# Recognition of the toxin RelG by an antibody Fv

The target, toxin RelG from Streptomycetaceae: MKYAFRFTTAAQRQLRTISRPDAMRILTALTALGDDPYRQDADVKKLTGPSGLYRLRVGSYRIAYQINDGELLILVVKVGDRRDVYRNL

The starting Fv: VH: EVQLVQSGAEVKKPGSSVKVSCKASGGSFLDYFYSWVRQAPGQGLEWMGVIAAASGITNYAQKFQGRVTITADESTSTAYMELSSLRSEDTAVYYCARHNINQDNGLYIAYWGQGTLVTVSS VL: NFMLTQPHSVSESPGKTVTISCTRSSGSIGRGIVQWYQQRPGSAPTTVIYDDSKRFIGVPDRFSGSIDSSSNSASLTISGLKTEDEADYYCQSSDNTLDYEVFGGGTKLTVL

This is the structural model for those sequences.
Amino acid sequence: MKYAFRFTTAAQRQLRTISRPDAMRILTALTALGDDPYRQDADVKKLTGPSGLYRLRVGSYRIAYQINDGELLILVVKVGDRRDVYRNL
Amino acid sequence: EVQLVQSGAEVKKPGSSVKVSCKASGGSFLDYFYSWVRQAPGQGLEWMGVIAAASGITNYAQKFQGRVTITADESTSTAYMELSSLRSEDTAVYYCARHNINQDNGLYIAYWGQGTLVTVSS
Amino acid sequence: NFMLTQPHSVSESPGKTVTISCTRSSGSIGRGIVQWYQQRPGSAPTTVIYDDSKRFIGVPDRFSGSIDSSSNSASLTISGLKTEDEADYYCQSSDNTLDYEVFGGGTKLTVL
């Protein structure tokens, strides 16, 4: 069963600041999660705290997302480059 | 600038409910997570729960499970916390807080509301 | 479940350095990310340190945060103490295996 994707306004803006080839690499990696969001062969880590957030790593980029199993939905909340430390403000 | 403006102080009787509001500005409301944290007189900070504004998904501290409801209203950019079956020990200042998201580490509280005093007395 | 233990109070003279500890009762301190908050009397808390050691915007560089795995603790260090630093300080952490946030009990800093 496939999960649908939704992006917050911030995540959409962040994707548009990224080169088209890198954005496509990120979107391709996210599509693989849609088949199984708990797959162990993806570079995924559960983030600390009660948020229910996970982080997918794609090259230098980090994608934070929330899994809603009840609606079969993956909500992408943030897309960032690890080299851009000031983006967390 | 980021601002979190909470509703005014309330006096409640035991057994009743209170609903505190937190109006957010200085960002896109749906991009963030909002927590509620309370502080009884002379006491420390106590986390109550969190909501993801975009999804409506909540997580509550075990102590408050069953008594607390946290909601978010996109149309007014406002988060709410409702605490039911009030007791005298629920007398506290209730804070809302907005998280920033670190995509490597998770959520951290970045901004705090001014607080709302709720007094529970007969 | 874990607790974060802070000293109840610390005091020091203006211009000196103080360190406030935050010890995790069970599990490694490194399993979570530590934040620090300042609360002046009658005011809401404000964020001072996030992600263990990063200063929030507008926080002077005399505030620093650190982690000590050997003592299973975090520390907030304030150098060049000023009278406006007099406040309560709270550490906070969480854990990817637990679905809640934990605050320390708070430390009252007095600047004499």

Antibody residues are marked HC (heavy chain) or LC (light chain); unmarked residues belong to RelG. Numbering is sequential along each chain.

The site spans a helix carrying Thr9 and Ala10, strands presenting Leu53, Gln66, Val77 and Lys78, and a loop from Leu47 to Gly52. CDR-H1 reaches the helix, all three heavy-chain CDRs meet the strands, and both chains approach Pro50 in the loop.

All structures and outcomes here reflect a computational prediction of the interface, not an experiment. Each design is ranked against the baseline, the best design up to that point.

## The edges of the site

With HC I57S, predicted affinity rises, and this design becomes the baseline. HC Ile57 lies against Gln66 and Asn68, whereas serine only grazes Gln66. Lost contact does not itself explain a gain, but a small polar residue may suit these two amides better than a hydrocarbon does.

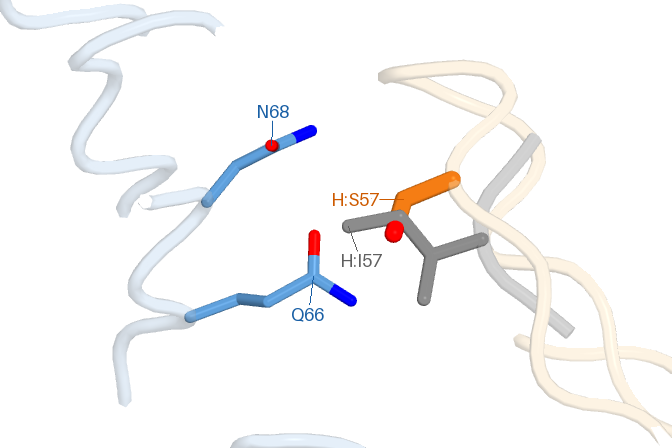
HC I57S beside Gln66 and Asn68, with the old side chain gray, the new one orange and target residues blue. Dashes in these pictures mark polar contacts in a single prediction; the text follows the consensus of the predictions, so the two can differ.

HC D31H/LC D99S is expected to reduce affinity sharply. In the baseline, HC Asp31 rests on Ala10 and hydrogen-bonds to its backbone, while LC Asp99 just brushes Pro50. The variant cannot be placed reliably. Disruption of the hydrogen bond is a plausible cause, though either edit could contribute.

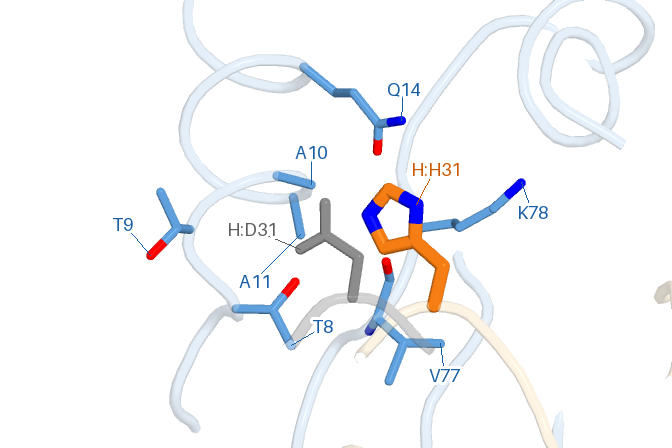
HC D31H near Thr8, Thr9 and Ala10.

Predicted affinity falls steeply for HC N105D/G106T, and the binding geometry becomes uncertain. HC Asn105 hydrogen-bonds to Thr48 through its own backbone, and HC Gly106 skims Leu47 and Thr48. Added charge or a branched replacement for glycine could disturb this close main-chain approach.

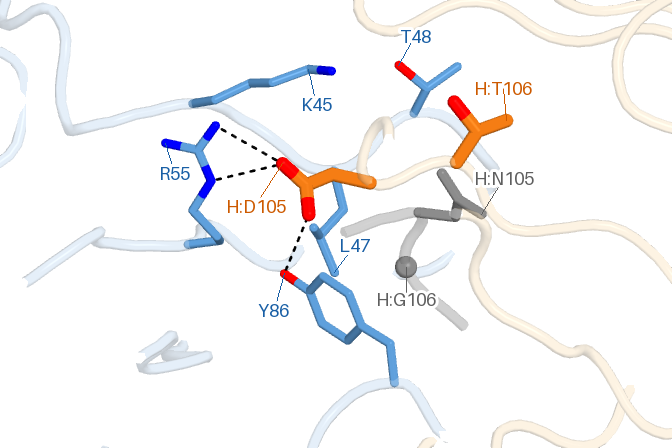
HC N105D/G106T near Lys45, Leu47 and Thr48.

HC D31N/LC Y100F brings a large fall in predicted affinity, with no dependable model of the complex. LC Tyr100 has only marginal contact with Pro50, so suspicion rests more on HC Asp31. Asparagine keeps its shape but lacks the charge that may strengthen the bond to Ala10.

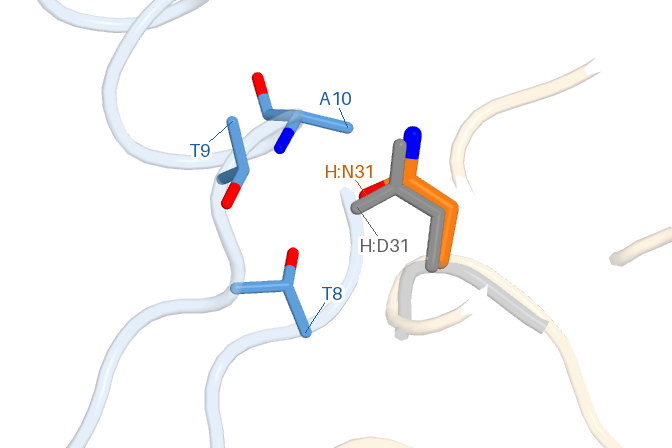
HC D31N overlaid on the baseline pose, beside Thr8, Thr9 and Ala10.

## The strand surface

The single edit HC I101G is expected to reduce affinity greatly. HC Ile101 sits against Val77 and Lys78, and its backbone hydrogen-bonds to Lys78. The variant's placement is unresolved, but glycine removes the nonpolar side chain and probably loosens the backbone that makes this bond.

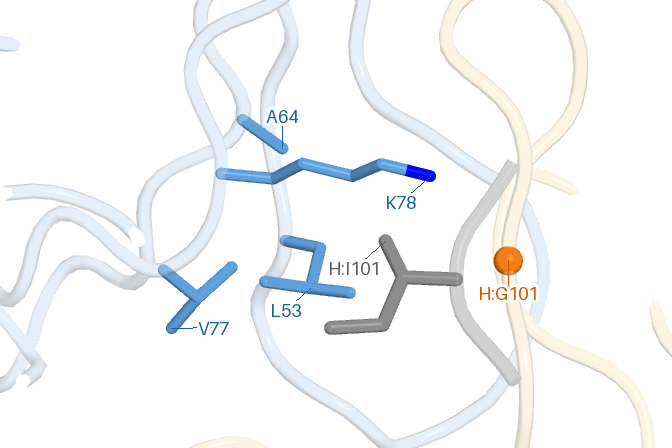
HC I101G overlaid on the baseline pose, with Leu53, Val77 and Lys78.

HC Q103L/LC S94H leaves predicted affinity about level and is not carried forward. Leucine keeps glutamine's contacts with Arg62 and Lys78 and adds Ala64. Histidine trades serine's hydrogen bond to the Gly49 backbone for packing against Thr48 and Gly49. Elsewhere, HC Leu107 gains a backbone bond to Thr48 while HC Asp31 loses its bond to Ala10, so gains and losses may cancel.

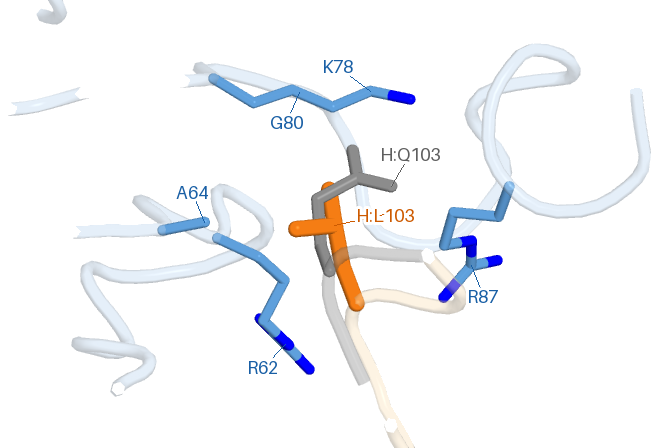
HC Q103L among Arg62, Ala64 and Lys78.

For HC A54S/LC D99N, predicted affinity falls markedly. HC Ala54 touches Leu75 and makes a backbone hydrogen bond to Arg6; serine keeps neither and merely brushes Thr8. LC Asn99 fits more closely against Pro50, but HC Asn59 loses its packing there, as does HC Ile101 at Lys78. These losses apparently outweigh the new contacts.

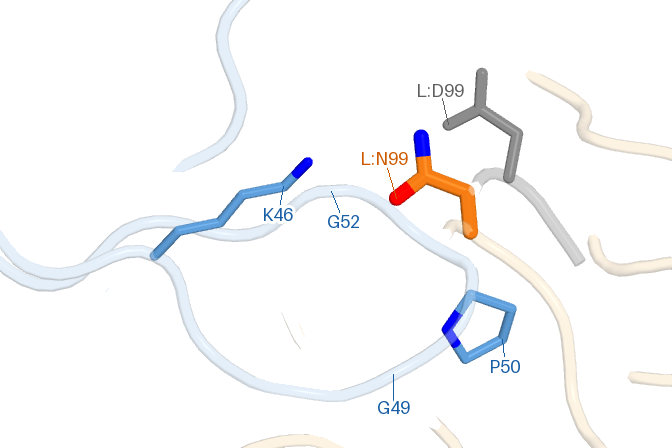
LC D99N near Lys46, Gly49 and Pro50.

HC S57I/LC D95E is expected to reduce affinity substantially. The restored isoleucine leans on Asn68, while glutamate loses the backbone-to-backbone bond between LC Asp95 and Gly49. This fits the earlier preference for HC Ser57, although the lost bond may matter too.

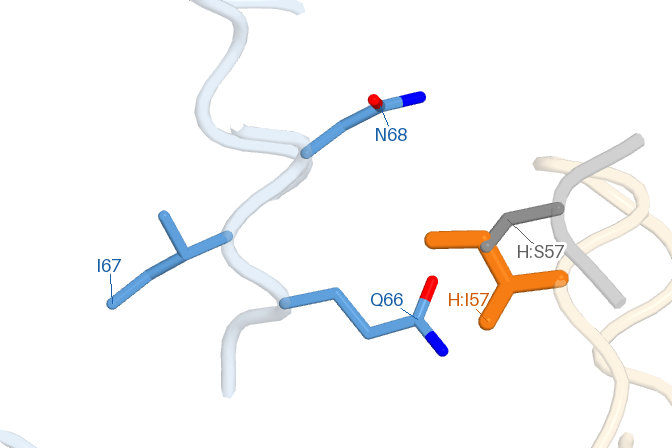
HC S57I beside Gln66, Ile67 and Asn68.

With HC F33D alone, predicted affinity falls far below the baseline, and no reliable binding mode emerges. The ring of HC Phe33 covers Ser51 and Leu53. Aspartate would remove that cover and put a charge, costly to strip of water, beside a leucine.

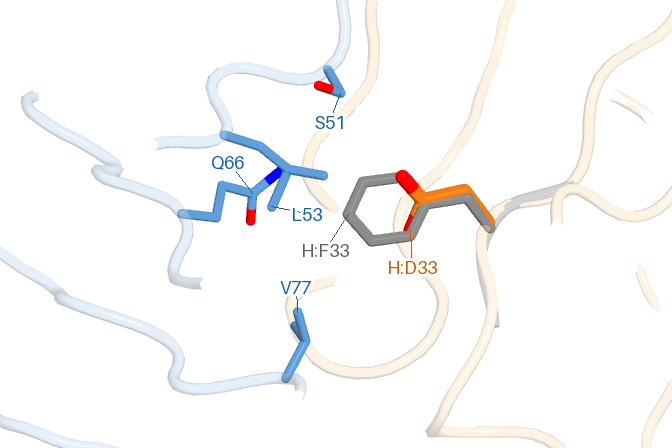
HC F33D overlaid on the baseline pose, with Ser51, Leu53 and Val77.

HC A54Q/G106V also causes a steep fall in predicted affinity, leaving the complex poorly defined. Both edits enlarge small residues, HC Ala54 beside Arg6 and Leu75, and HC Gly106 beside Leu47 and Thr48. Crowding at either place is a reasonable inference.

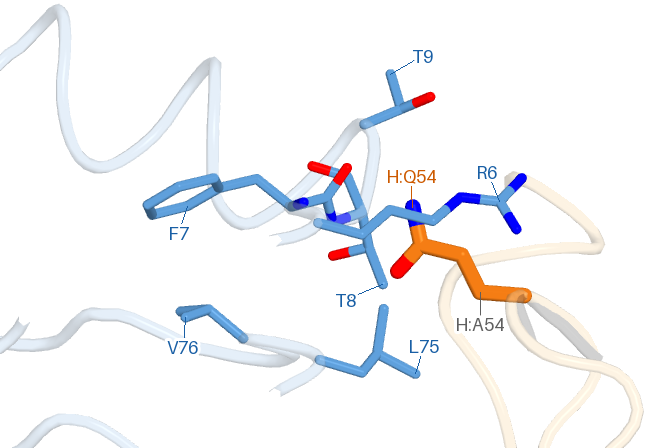
HC A54Q overlaid on the baseline pose, near Arg6, Thr8 and Leu75.

## The helix and neighboring strands

HC S28I/L30S is expected to enhance affinity greatly, and both edits enter the baseline. Where HC Ser28 scarcely reaches Thr9, isoleucine settles against it, plausibly using threonine's nonpolar surface. HC residue 30 remains at the fringe of Thr8. The new packing is the visible change, but removing a little-used leucine may also help.

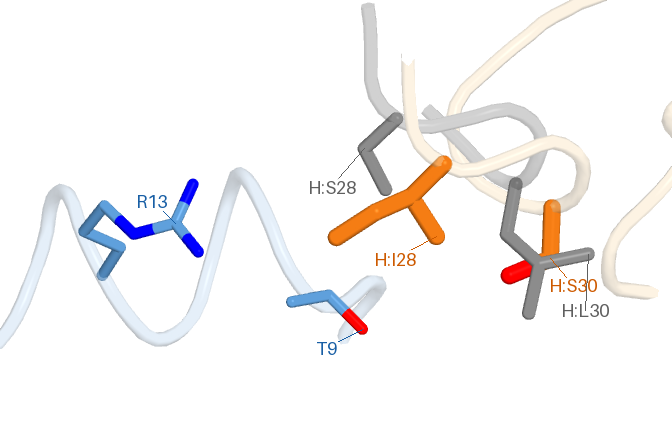
HC S28I/L30S near Thr9 and Arg13.

Predicted affinity is essentially unchanged by HC S55T/LC S94A, so the baseline stands. Threonine gives up serine's hydrogen bond to Gln66 and meets Leu75 instead, perhaps an even exchange. LC Ser94 now only skirts Thr48 and Gly49, leaving alanine little to lose.

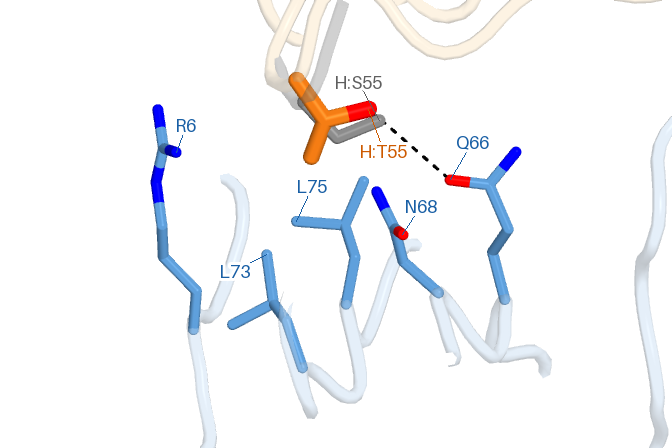
HC S55T near Gln66 and Leu75.

With HC I28L/A54K, predicted affinity falls sharply. Leucine preserves the contact with Thr9. Lysine reaches Thr8 and Leu75, but loses alanine's backbone bond to Arg6 and brings a positive charge close to that arginine. Repulsion is a likely contributor.

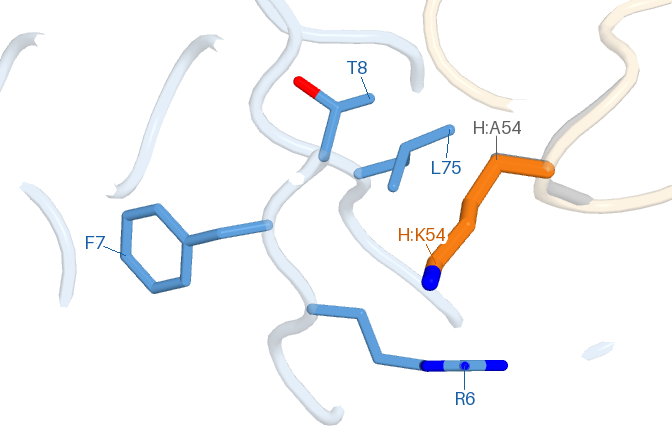
HC A54K beside Arg6, Thr8 and Leu75.

HC D31Y/N102Q is expected to reduce affinity severely, and its orientation on RelG is uncertain. In this baseline HC Asp31 hydrogen-bonds to the backbones of both Thr9 and Ala10, while HC Asn102 hardly meets Leu47 and Lys78. Carboxylates suit the exposed backbone amides at the start of a helix, a role tyrosine probably cannot fill.

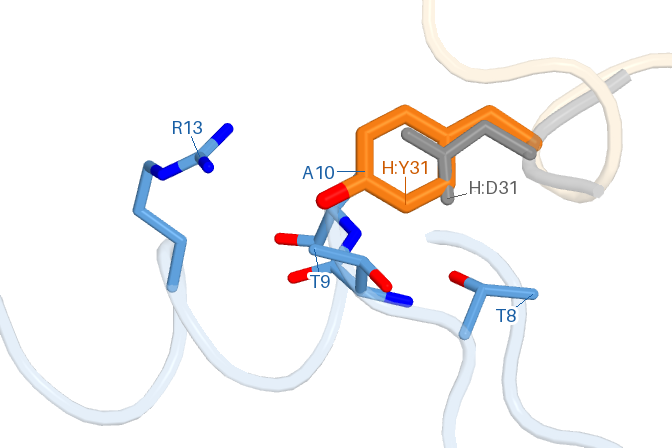
HC D31Y overlaid on the baseline pose, with Thr9, Ala10 and Arg13.

A large fall in predicted affinity follows HC F33T/LC D95S, again without a trustworthy structure. HC Phe33 here spans Ser51, Leu53 and Gln66, whereas LC Asp95 only grazes Thr48 and Gly49. Threonine is uncharged, which suggests that losing the ring is costly in itself, though the second edit prevents a firm assignment.

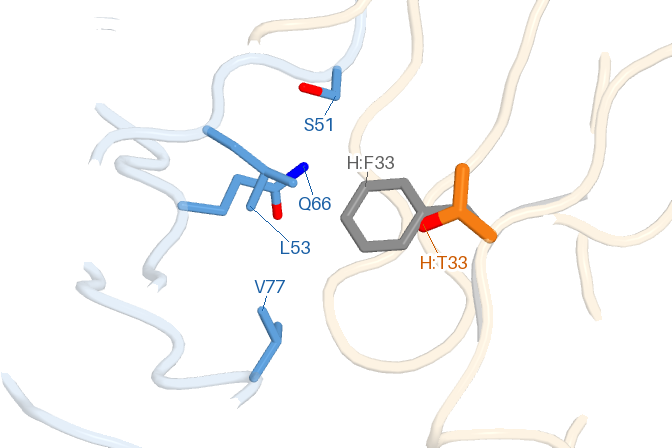
HC F33T overlaid on the baseline pose, with Ser51, Leu53 and Gln66.

## The loop around Pro50

Predicted affinity falls heavily with HC N59S/G106T. HC Asn59 lies against Pro50 and hydrogen-bonds to its backbone; the shorter serine retains only a glancing contact. HC Thr106 makes little contact with Thr48, but other CDR-H3 contacts shift: HC Ile101 loses Val77 and its bond to Lys78, and HC Gln103 leaves Arg62 and bonds to the Val85 backbone. Either edit could be responsible.

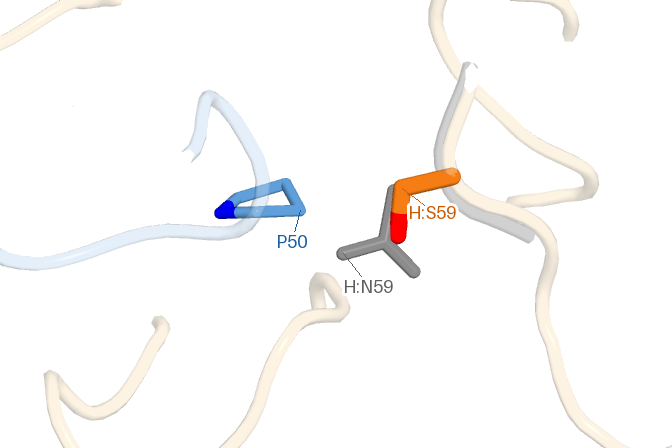
HC N59S beside Pro50.

LC Y100E/E101W is expected to enhance affinity and becomes the baseline. LC residue 100 stays peripheral to Pro50, while tryptophan extends the Pro50 contact of LC Glu101 to Gly49. Elsewhere, HC Asp31 gains packing with Thr9 and HC Phe33 loses Ser51. Aromatic rings pair well with proline and glycine, so the indole may explain the gain, although it is not tested alone.

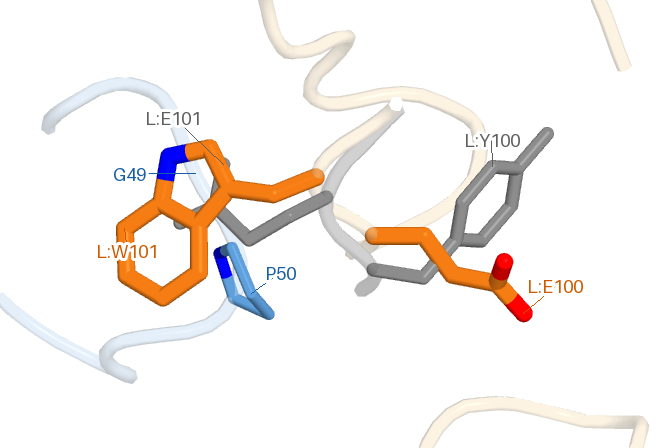
LC Y100E/E101W beside Gly49 and Pro50.

## The whole interface

The best design of the series carries HC S28I/L30S/I57S and LC Y100E/E101W. Its interface is modelled confidently, and its predicted affinity is far above that of the starting Fv.

Its sequence: VH: EVQLVQSGAEVKKPGSSVKVSCKASGGIFSDYFYSWVRQAPGQGLEWMGVIAAASGSTNYAQKFQGRVTITADESTSTAYMELSSLRSEDTAVYYCARHNINQDNGLYIAYWGQGTLVTVSS VL: NFMLTQPHSVSESPGKTVTISCTRSSGSIGRGIVQWYQQRPGSAPTTVIYDDSKRFIGVPDRFSGSIDSSSNSASLTISGLKTEDEADYYCQSSDNTLDEWVFGGGTKLTVL

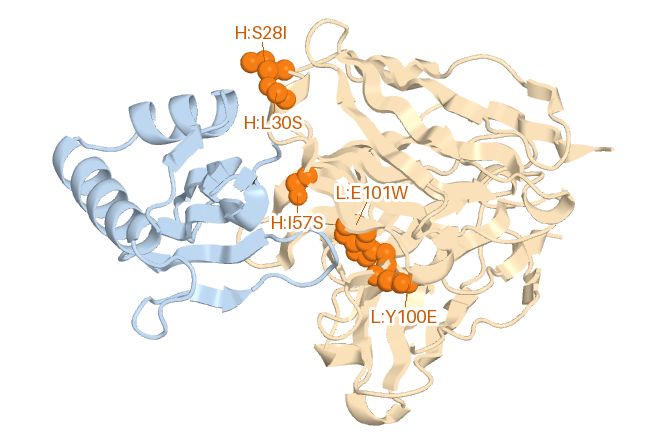
The final complex, with RelG pale blue, the Fv pale orange and side chains that differ from the start as orange spheres.

The predictions favor substantial nonpolar side chains over Leu53 and Val77, supplied by HC Phe33 and HC Ile101, and serine over isoleucine at HC 57. Single edits support each of these preferences.

Paired edits suggest the rest. The helix favors HC Asp31 for backbone hydrogen bonds and an aliphatic residue at HC 28 against Thr9. The Pro50 loop favors the amide of HC Asn59 and a broad aromatic ring at LC 101. HC 55, HC 103 and LC 94 appear more tolerant.

The changes the predictions disfavor are stripping the nonpolar center, replacing HC Asp31, enlarging HC Ala54 or HC Gly106, and placing positive charge beside the target's Arg6.